Scientist: A tryptophan in one of the target's loops stands out at this site. The target is a fungal heterokaryon incompatibility domain-containing protein from Sordariomycetes, and the binder is a 92-residue minibinder.

Target: MRLLNIESGTLEEFADETLVSYAILSHRWEDDEVLFQDIAQPTAHLKKGWQKVENFCRVAQKEGFRYVWIDTCCIDKSSSAELSEAINSMYRWYQNADTCFAYLNDCSYEAVR

Starting binder: QAAEEFIKAKLEEANELMDAIKEADEEGDLEKKREYEMQFIQLKGMFVLMLEGKVIPIFEDEDEPDKEAVNVSPEIRKMVKDFLKKAKEFMQ

Here is the predicted structure of the unmutated complex.
Amino acid sequence: MRLLNIESGTLEEFADETLVSYAILSHRWEDDEVLFQDIAQPTAHLKKGWQKVENFCRVAQKEGFRYVWIDTCCIDKSSSAELSEAINSMYRWYQNADTCFAYLNDCSYEAVR
Amino acid sequence: QAAEEFIKAKLEEANELMDAIKEADEEGDLEKKREYEMQFIQLKGMFVLMLEGKVIPIFEDEDEPDKEAVNVSPEIRKMVKDFLKKAKEFMQ
Repeated sequence: MRLLNIESGTLEEFADETLVSYAILSHRWEDDEVLFQDIAQPTAHLKKGWQKVENFCRVAQKEGFRYVWIDTCCIDKSSSAELSEAINSMYRWYQNADTCFAYLNDCSYEAVR
Repeated sequence: QAAEEFIKAKLEEANELMDAIKEADEEGDLEKKREYEMQFIQLKGMFVLMLEGKVIPIFEDEDEPDKEAVNVSPEIRKMVKDFLKKAKEFMQ
């Protein structure tokens, strides 16, 4: 399982997800999301999805998390092997998460608020 | 309330994803099918955690998260449970 370290902004590998505390994001996939390939790039902050990732990381950090999981960032969608693993494992990764943050701005209804 | 409307919208999105997965499969578009499956499994996972009281709403335009877990009426909780049964059969 790959997790995003909030302080370093880098992805780290964990062989056993039960040994690490993390928050998980529930969000709608939009255009120009921050992807796995973007995380190491200095231009990641230019993606439209950057604000969502930054806001989620800030909220998770305030709640005491060091690690977060975001499907668009933590899964290399260009890899058929990783996609297959993710599809078989994501339910377990959600079950093991300490908290799920749901991004309500993604609601498609007219100005939910 | 906003939490209930959010869950209803996500249930609708999840049902649309089921249809999109079937359509991508029929067209032989494996890449699109896999992307929809990931989004579907994400929603399934969120619903399970919501029933366990582990989902916290956040908004882009607010400085702090809502400190209360998403909690919905018994009617909407039943809709979520019914969806999860349907989703289990669908993914087989």

How do they fit together?

Colleague: The binder's second helix lies against that tryptophan, Trp29, and the target's Ile87, Met90 and Tyr94. A short binder strand pairs with the target's strand at Cys100 and Ala102, and the first helix reaches target Leu104. Every structure and change in binding here is predicted, not measured.

Scientist: Take alanine in place of the binder's Arg34, aspartate in place of Glu37, lysine in place of Gly45 and isoleucine in place of Lys54.

Colleague: That ranks far worse than the start, and no reliable bound arrangement emerges. Alanine may be too short to cover target Leu83 and Ile87 as Arg34 does, and lysine may crowd target Tyr94, but neither can be singled out.

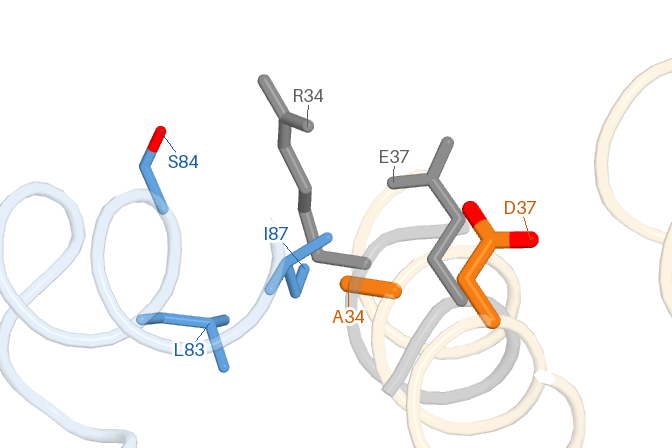
Alanine in place of Arg34 and aspartate in place of Glu37 near Leu83 and Ile87, with old side chains gray, new ones orange and target residues blue. Throughout, dashed lines are the polar contacts of just the one model drawn; a bond that most other predictions lack is treated as absent in the text.

Scientist: What about glutamine in place of Glu12, glutamate in place of Arg34, leucine in place of Gln42 and phenylalanine in place of Leu49?

Colleague: The design is expected to be a weaker binder. Gln42 hydrogen-bonds to the target's Ser26, Asp71 and His27 backbone, which leucine's nonpolar side chain cannot do. That loss may outweigh Phe49's wider reach along the target's strand.

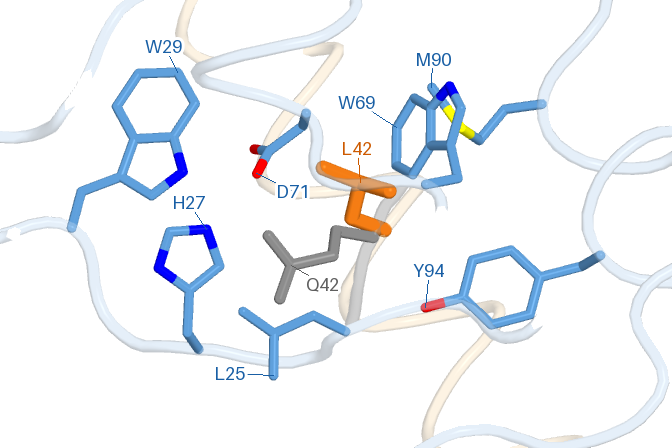
Leucine in place of Gln42, with target His27, Asp71 and Tyr94.

Scientist: And glutamate in place of Ala2, arginine in place of Gln39, arginine in place of Lys54 and isoleucine in place of Phe59?

Colleague: It ranks about the same. Arg39 still rests on target Trp29, and Arg54 adds hydrogen bonds to the target backbone at Gln95 and Ala97. Binder Glu35 loses its salt bridge to target Lys77, so gains and losses may cancel.

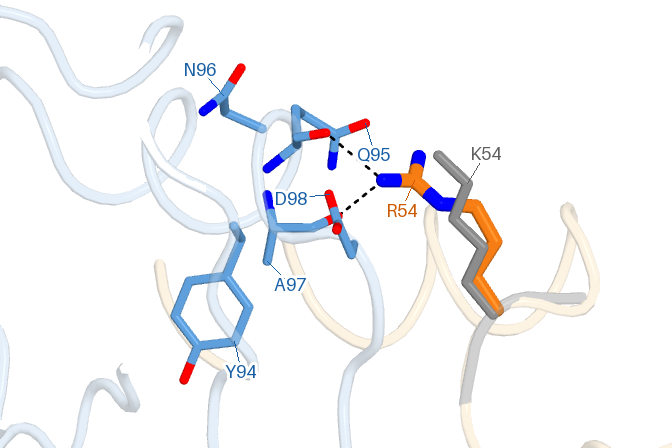
Arginine in place of Lys54, with target Gln95 and Ala97.

Scientist: Suppose we put alanine in place of both Gly45 and Val48, methionine in place of Ile56 and tyrosine in place of Phe59.

Colleague: The ranking hardly moves. Ala45 gains contact with the target's Tyr91 and Tyr94, while Ala48 mostly lets go of Tyr91. Met56 preserves the strand pairing, which uses backbone atoms.

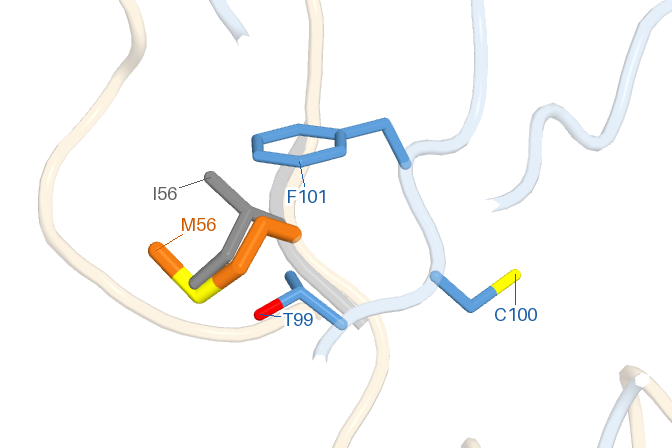
Methionine in place of Ile56, with target Thr99 and Phe101.

Scientist: How about leucine in place of Val55 and asparagine in place of Phe59?

Colleague: Predicted binding is essentially unchanged. Leu55 meets target Cys100 as valine does. Asn59 gives up target Leu104 but retains a hydrogen bond with target Asn55, so an aromatic ring seems dispensable in this binder loop.

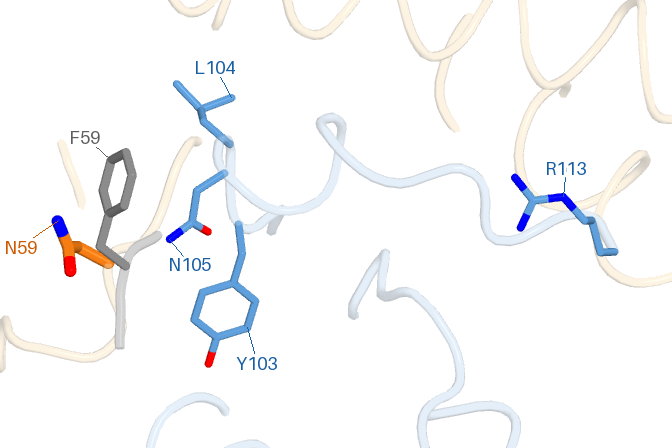
Asparagine in place of Phe59, with target Leu104 and Asn105.

Scientist: What happens with glutamate in place of Phe6 and aspartate in place of Glu35?

Colleague: This is expected to be a stronger binder and becomes the running best, carrying both edits forward. Phe6 lies on target Ala102 and Leu104; glutamate lies on Leu104 and Asn105, and binder Lys10 settles onto Leu104 too. Asp35 keeps both target Trp29 and the Lys77 salt bridge. A polar side chain may suit the target loop near Asn105, though the edits share the credit.

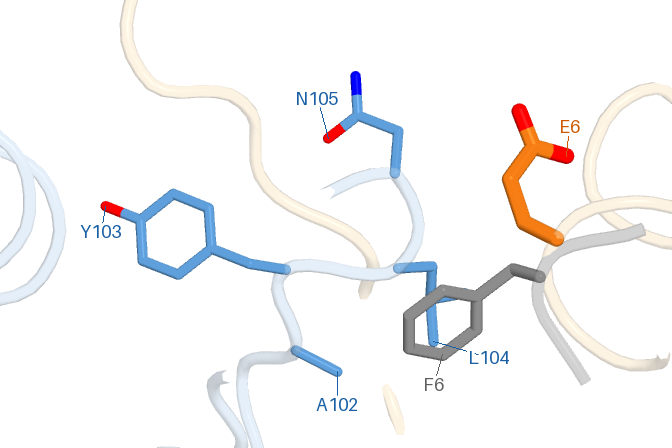
Glutamate in place of Phe6, with target Leu104 and Asn105.

Scientist: From there, consider glutamine in place of Ala9, leucine in place of Arg34, methionine in place of Gln42 and serine in place of Ile58.

Colleague: It ranks far worse. Met42 occupies glutamine's spot without its hydrogen bonds. Ile58 nestles among the target's Phe56, Val59, Phe101 and Tyr103, whereas small, polar serine packs against only Tyr103. Both losses plausibly matter.

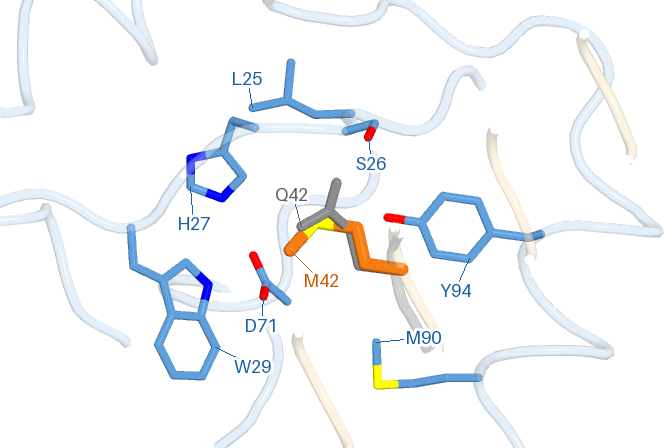
Methionine in place of Gln42, with target Ser26, His27 and Tyr94.

Scientist: And tyrosine in place of Glu6 with lysine in place of Ile56?

Colleague: A weaker binder is expected. Lys56 keeps the strand contacts and adds a salt bridge to target Glu63. Tyr6 returns to the phenylalanine's position on target Ala102 and Leu104, and binder Lys10 leaves Leu104, perhaps undoing the earlier gain.

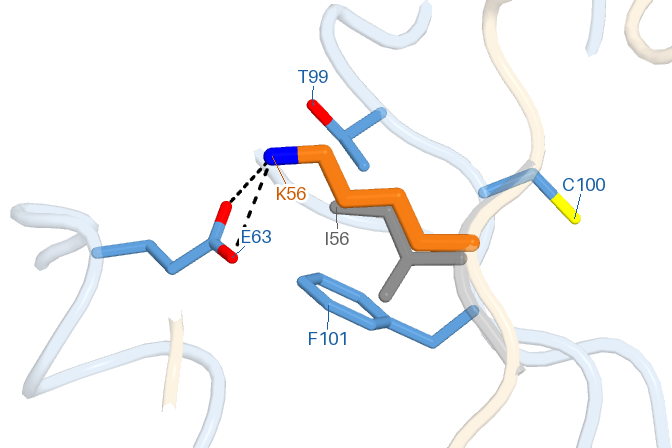
Lysine in place of Ile56, with target Glu63, Thr99 and Phe101.

Scientist: What of valine in place of Ala9, asparagine in place of Lys10, arginine in place of Gln42 and tyrosine in place of Leu49?

Colleague: That design ranks far worse. Arg42 keeps glutamine's hydrogen bonds, but Asn10 loses lysine's salt bridge to target Asp106. Tyr49 bonds to the target's backbone while binder Lys54 and Val55 lose hold of target Cys100, so its bulk may disturb the strand pairing.

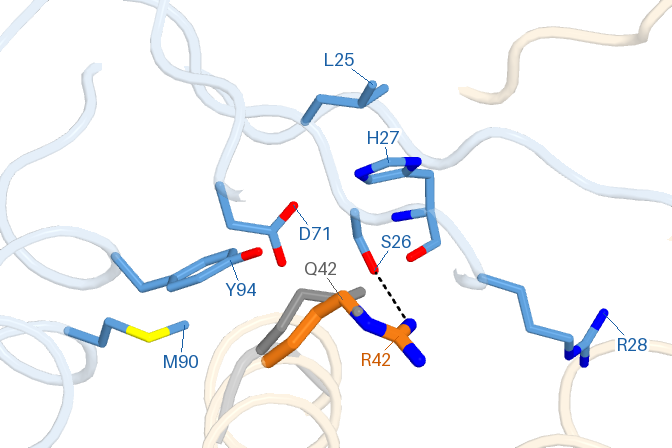
Arginine in place of Gln42, with target Ser26, His27 and Asp71.

Scientist: Now serine in place of Glu13, isoleucine in place of Gln39, arginine in place of Asp63 and aspartate in place of Pro65?

Colleague: It ranks worse, although Ser13 gains a hydrogen bond to the backbone of target Tyr109 and Ile39 stays on target Trp29. Asp65 loses proline's contact with target Val59, which may loosen the binder loop.

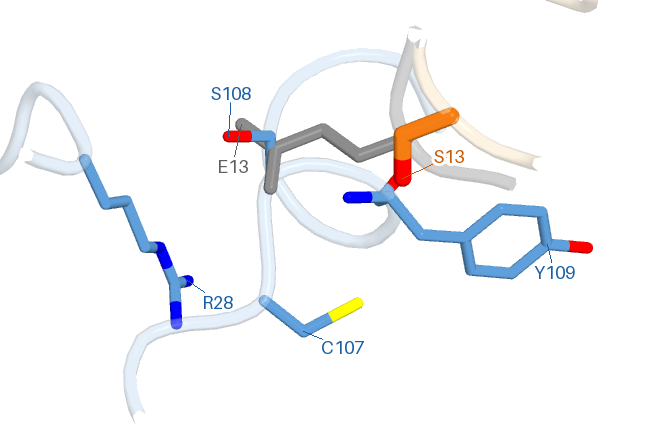
Serine in place of Glu13, with target Arg28 and Tyr109.

Scientist: Take alanine in place of Glu5, histidine in place of Arg34, leucine in place of Met38 and glutamate in place of Asp66.

Colleague: This ranks better, and all these edits pass into the new running best. His34 still covers target Leu83 and Ile87, without arginine's hydrogen bond to Ser80. Leu38 drops target Met90 but keeps Trp29, Ile75, Lys77, Leu83 and Ile87. Leucine, being less flexible, may fill this largely hydrophobic pocket more cheaply. Binder Ala9 also gains target Cys107, while Ala5 and Glu66 have little or no contact. The cause remains uncertain.

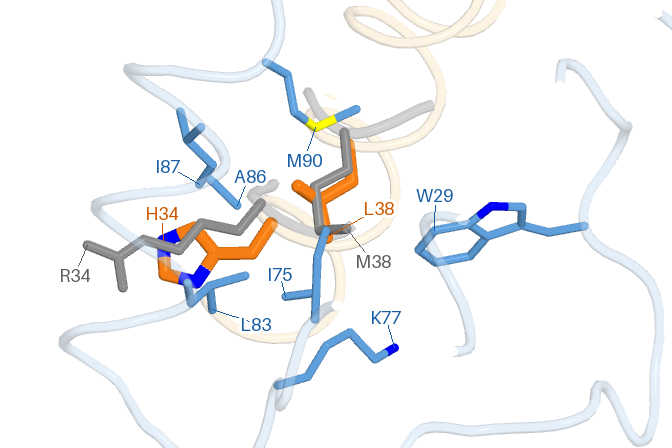
Leucine in place of Met38 and histidine in place of Arg34, with target Trp29, Leu83 and Ile87.

Scientist: Building on that, what about leucine in place of both His34 and Ile41, phenylalanine in place of Leu49 and glutamate in place of Asp63?

Colleague: It is expected to be a weaker binder. Both leucines keep the old partners, while Glu63 on the binder loses the hydrogen bond with target Lys62. Phe49 spreads onto the target's strand as binder Val55 leaves target Cys100, again suggesting crowding.

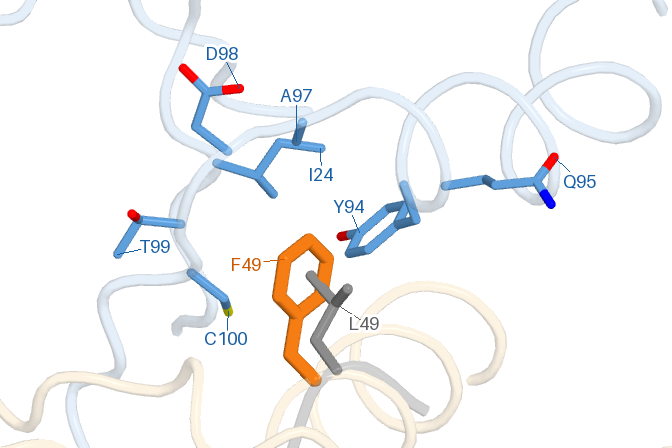
Phenylalanine in place of Leu49, with target Tyr94, Thr99 and Cys100.

Scientist: And phenylalanine in place of Glu37, asparagine in place of Met46, histidine in place of Leu49 and valine in place of Ile58?

Colleague: That ranks far worse, with no trustworthy model of the complex. Met46, Leu49 and Ile58 all supply nonpolar contact around the target's strand. Making them polar or smaller together may remove too much.

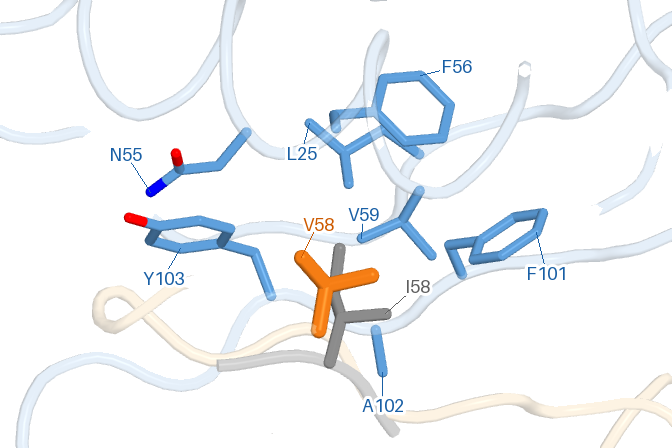
Valine in place of Ile58, with target Phe56, Val59 and Phe101.

Scientist: How does leucine in place of Met46 fare with lysine in place of Ile56?

Colleague: The pair ranks worse. Lys56 again reaches target Glu63. Methionine spans target Ser26 and Cys100, but the shorter, branched leucine touches only Ser26, and binder Lys10 loses its salt bridge to target Asp106.

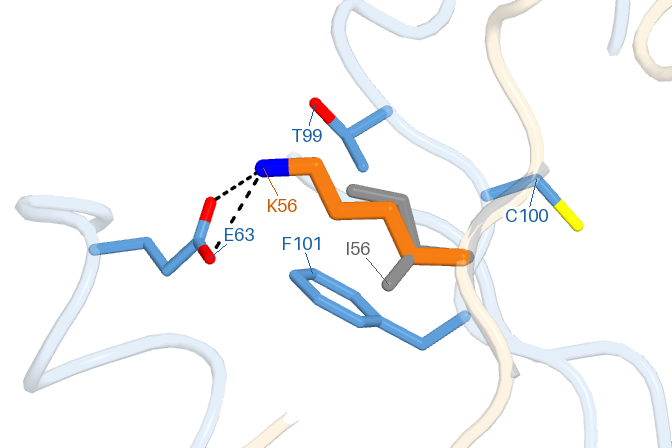
Lysine in place of Ile56, with target Glu63, Cys100 and Phe101.

Scientist: And leucine in place of Met46 with aspartate in place of Pro65?

Colleague: Again a weaker binder is expected. Leu46 misses target Cys100, and Asp65 gives up the target's Val59 and Glu63. The recurrence hints that methionine's reach matters, though losing proline may contribute.

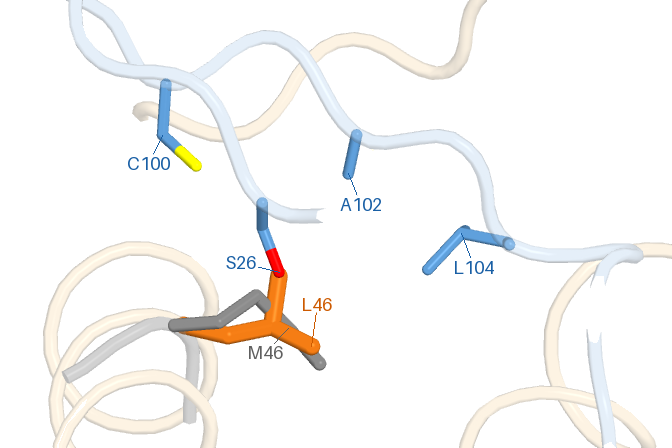
Leucine in place of Met46, with target Ser26 and Cys100.

Scientist: Consider tyrosine in place of Glu6, phenylalanine in place of His34, methionine in place of Lys54 and alanine in place of Glu62.

Colleague: It ranks far worse. Tyr6 loses the target's Asn105 and Val112, and binder Lys10 again leaves target Leu104. Phe34 and binder Leu38 both lose target Leu83, while Met54 keeps its backbone bond. Both helices therefore seem less well seated.

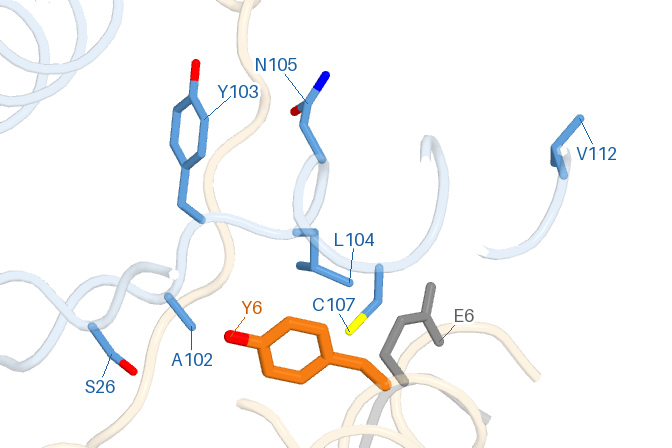
Tyrosine in place of Glu6, with target Ala102, Leu104 and Cys107.

Scientist: What about glutamate in place of Ala3, proline in place of Asp35, serine in place of Gln42 and isoleucine in place of Met46?

Colleague: A much weaker binder is expected. Pro35 abandons target Trp29 and Lys77 and may distort the helix. Ser42 seems too short to bond with target Ser26 and His27, and Ile46 trades target Cys100 for Tyr94.

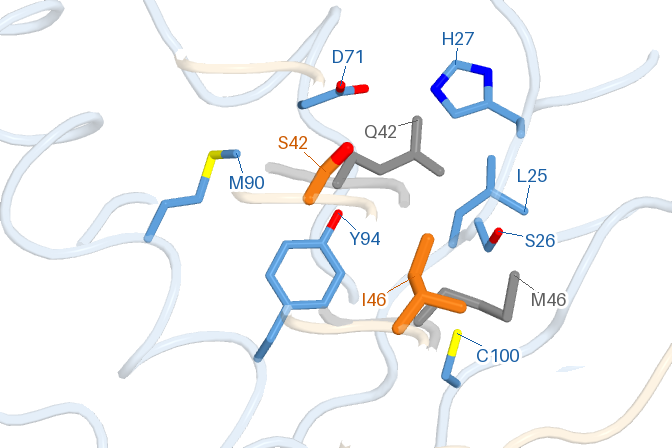
Serine in place of Gln42 and isoleucine in place of Met46, with target Ser26, Tyr94 and Cys100.

Scientist: Suppose we use tyrosine in place of Glu6, arginine in place of Glu13, asparagine in place of Leu49 and serine in place of Glu64.

Colleague: This ranks worse. Tyr6 again shifts toward target Ala102 as binder Lys10 leaves Leu104. Asn49 exchanges nonpolar contact with target Tyr94 for a bond to its backbone, perhaps a poor trade. Arg13 and Ser64 find no lasting partner.

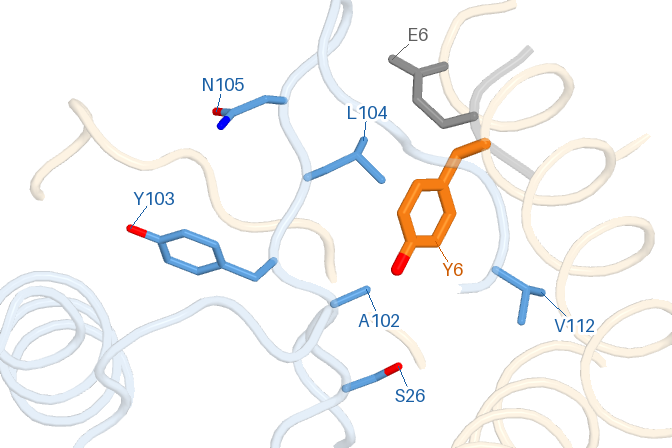
Tyrosine in place of Glu6, with target Ala102, Leu104 and Asn105.

Scientist: And isoleucine in place of Leu43 with lysine in place of Ile56?

Colleague: It ranks level with the running best, which stays. Position 43 makes no lasting target contact either way, and Lys56's salt bridge to target Glu63 brings no evident gain. That points to Tyr6 and Leu46 as the likelier liabilities in the earlier pairs with Lys56.

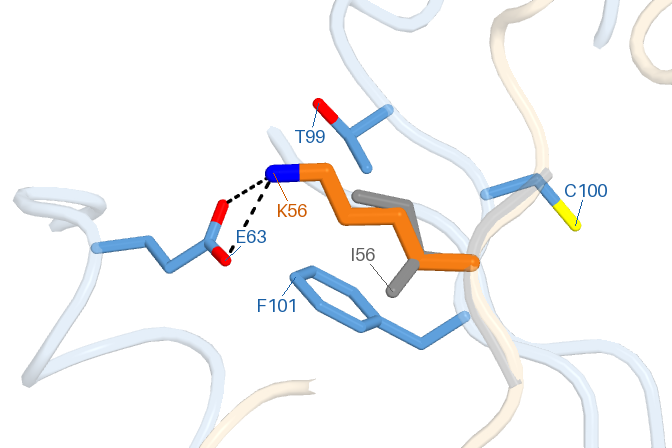
Lysine in place of Ile56, with target Glu63, Thr99 and Phe101.

Scientist: Which design is best overall?

Colleague: The one carrying Ala5, Glu6, His34, Asp35, Leu38 and Glu66. It ranks far better than the start, and its interface is predicted with confidence.

Final binder: QAAEAEIKAKLEEANELMDAIKEADEEGDLEKKHDYELQFIQLKGMFVLMLEGKVIPIFEDEDEPEKEAVNVSPEIRKMVKDFLKKAKEFMQ

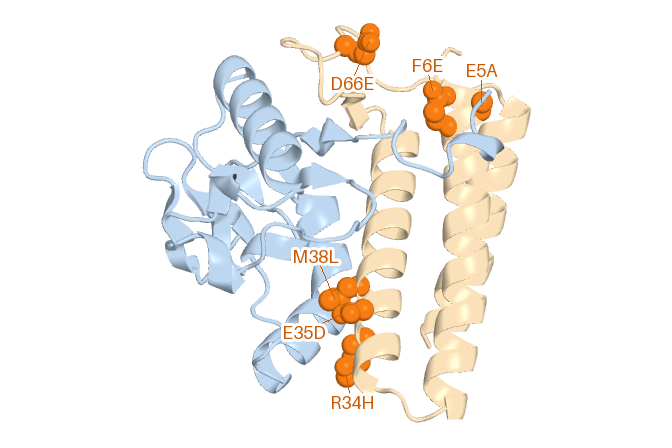
The whole final complex, with the target pale blue, the binder pale orange and side chains that differ from the start as orange spheres.

Scientist: So what does this target want from a binder?

Colleague: The predictions favor an acidic residue at binder position 35 beside target Lys77, and hydrophobic Leu38 and Ile41 over the patch running from target Trp29 to Ile87 and Met90. They favor Gln42's polar tip against target Ser26 and His27, Met46's long reach to target Cys100, and leucine at 49 on target Tyr94.

The binder strand should stay paired with target Cys100 and Ala102, with Ile58 filling the neighboring hydrophobic pocket and Pro65 on target Val59. On the first helix, Glu6 and Lys10 suit the target's loop from Leu104 to Asp106. Binder positions 56 and 59 tolerate variety.

Since the edits come in groups, the cautions are inferences: avoid an aromatic ring at binder position 6, aromatic or polar residues at 49, proline at 35, shorter side chains at 46 or 58, and replacing Gln42. An added salt bridge or hydrogen bond does not by itself ensure stronger predicted binding.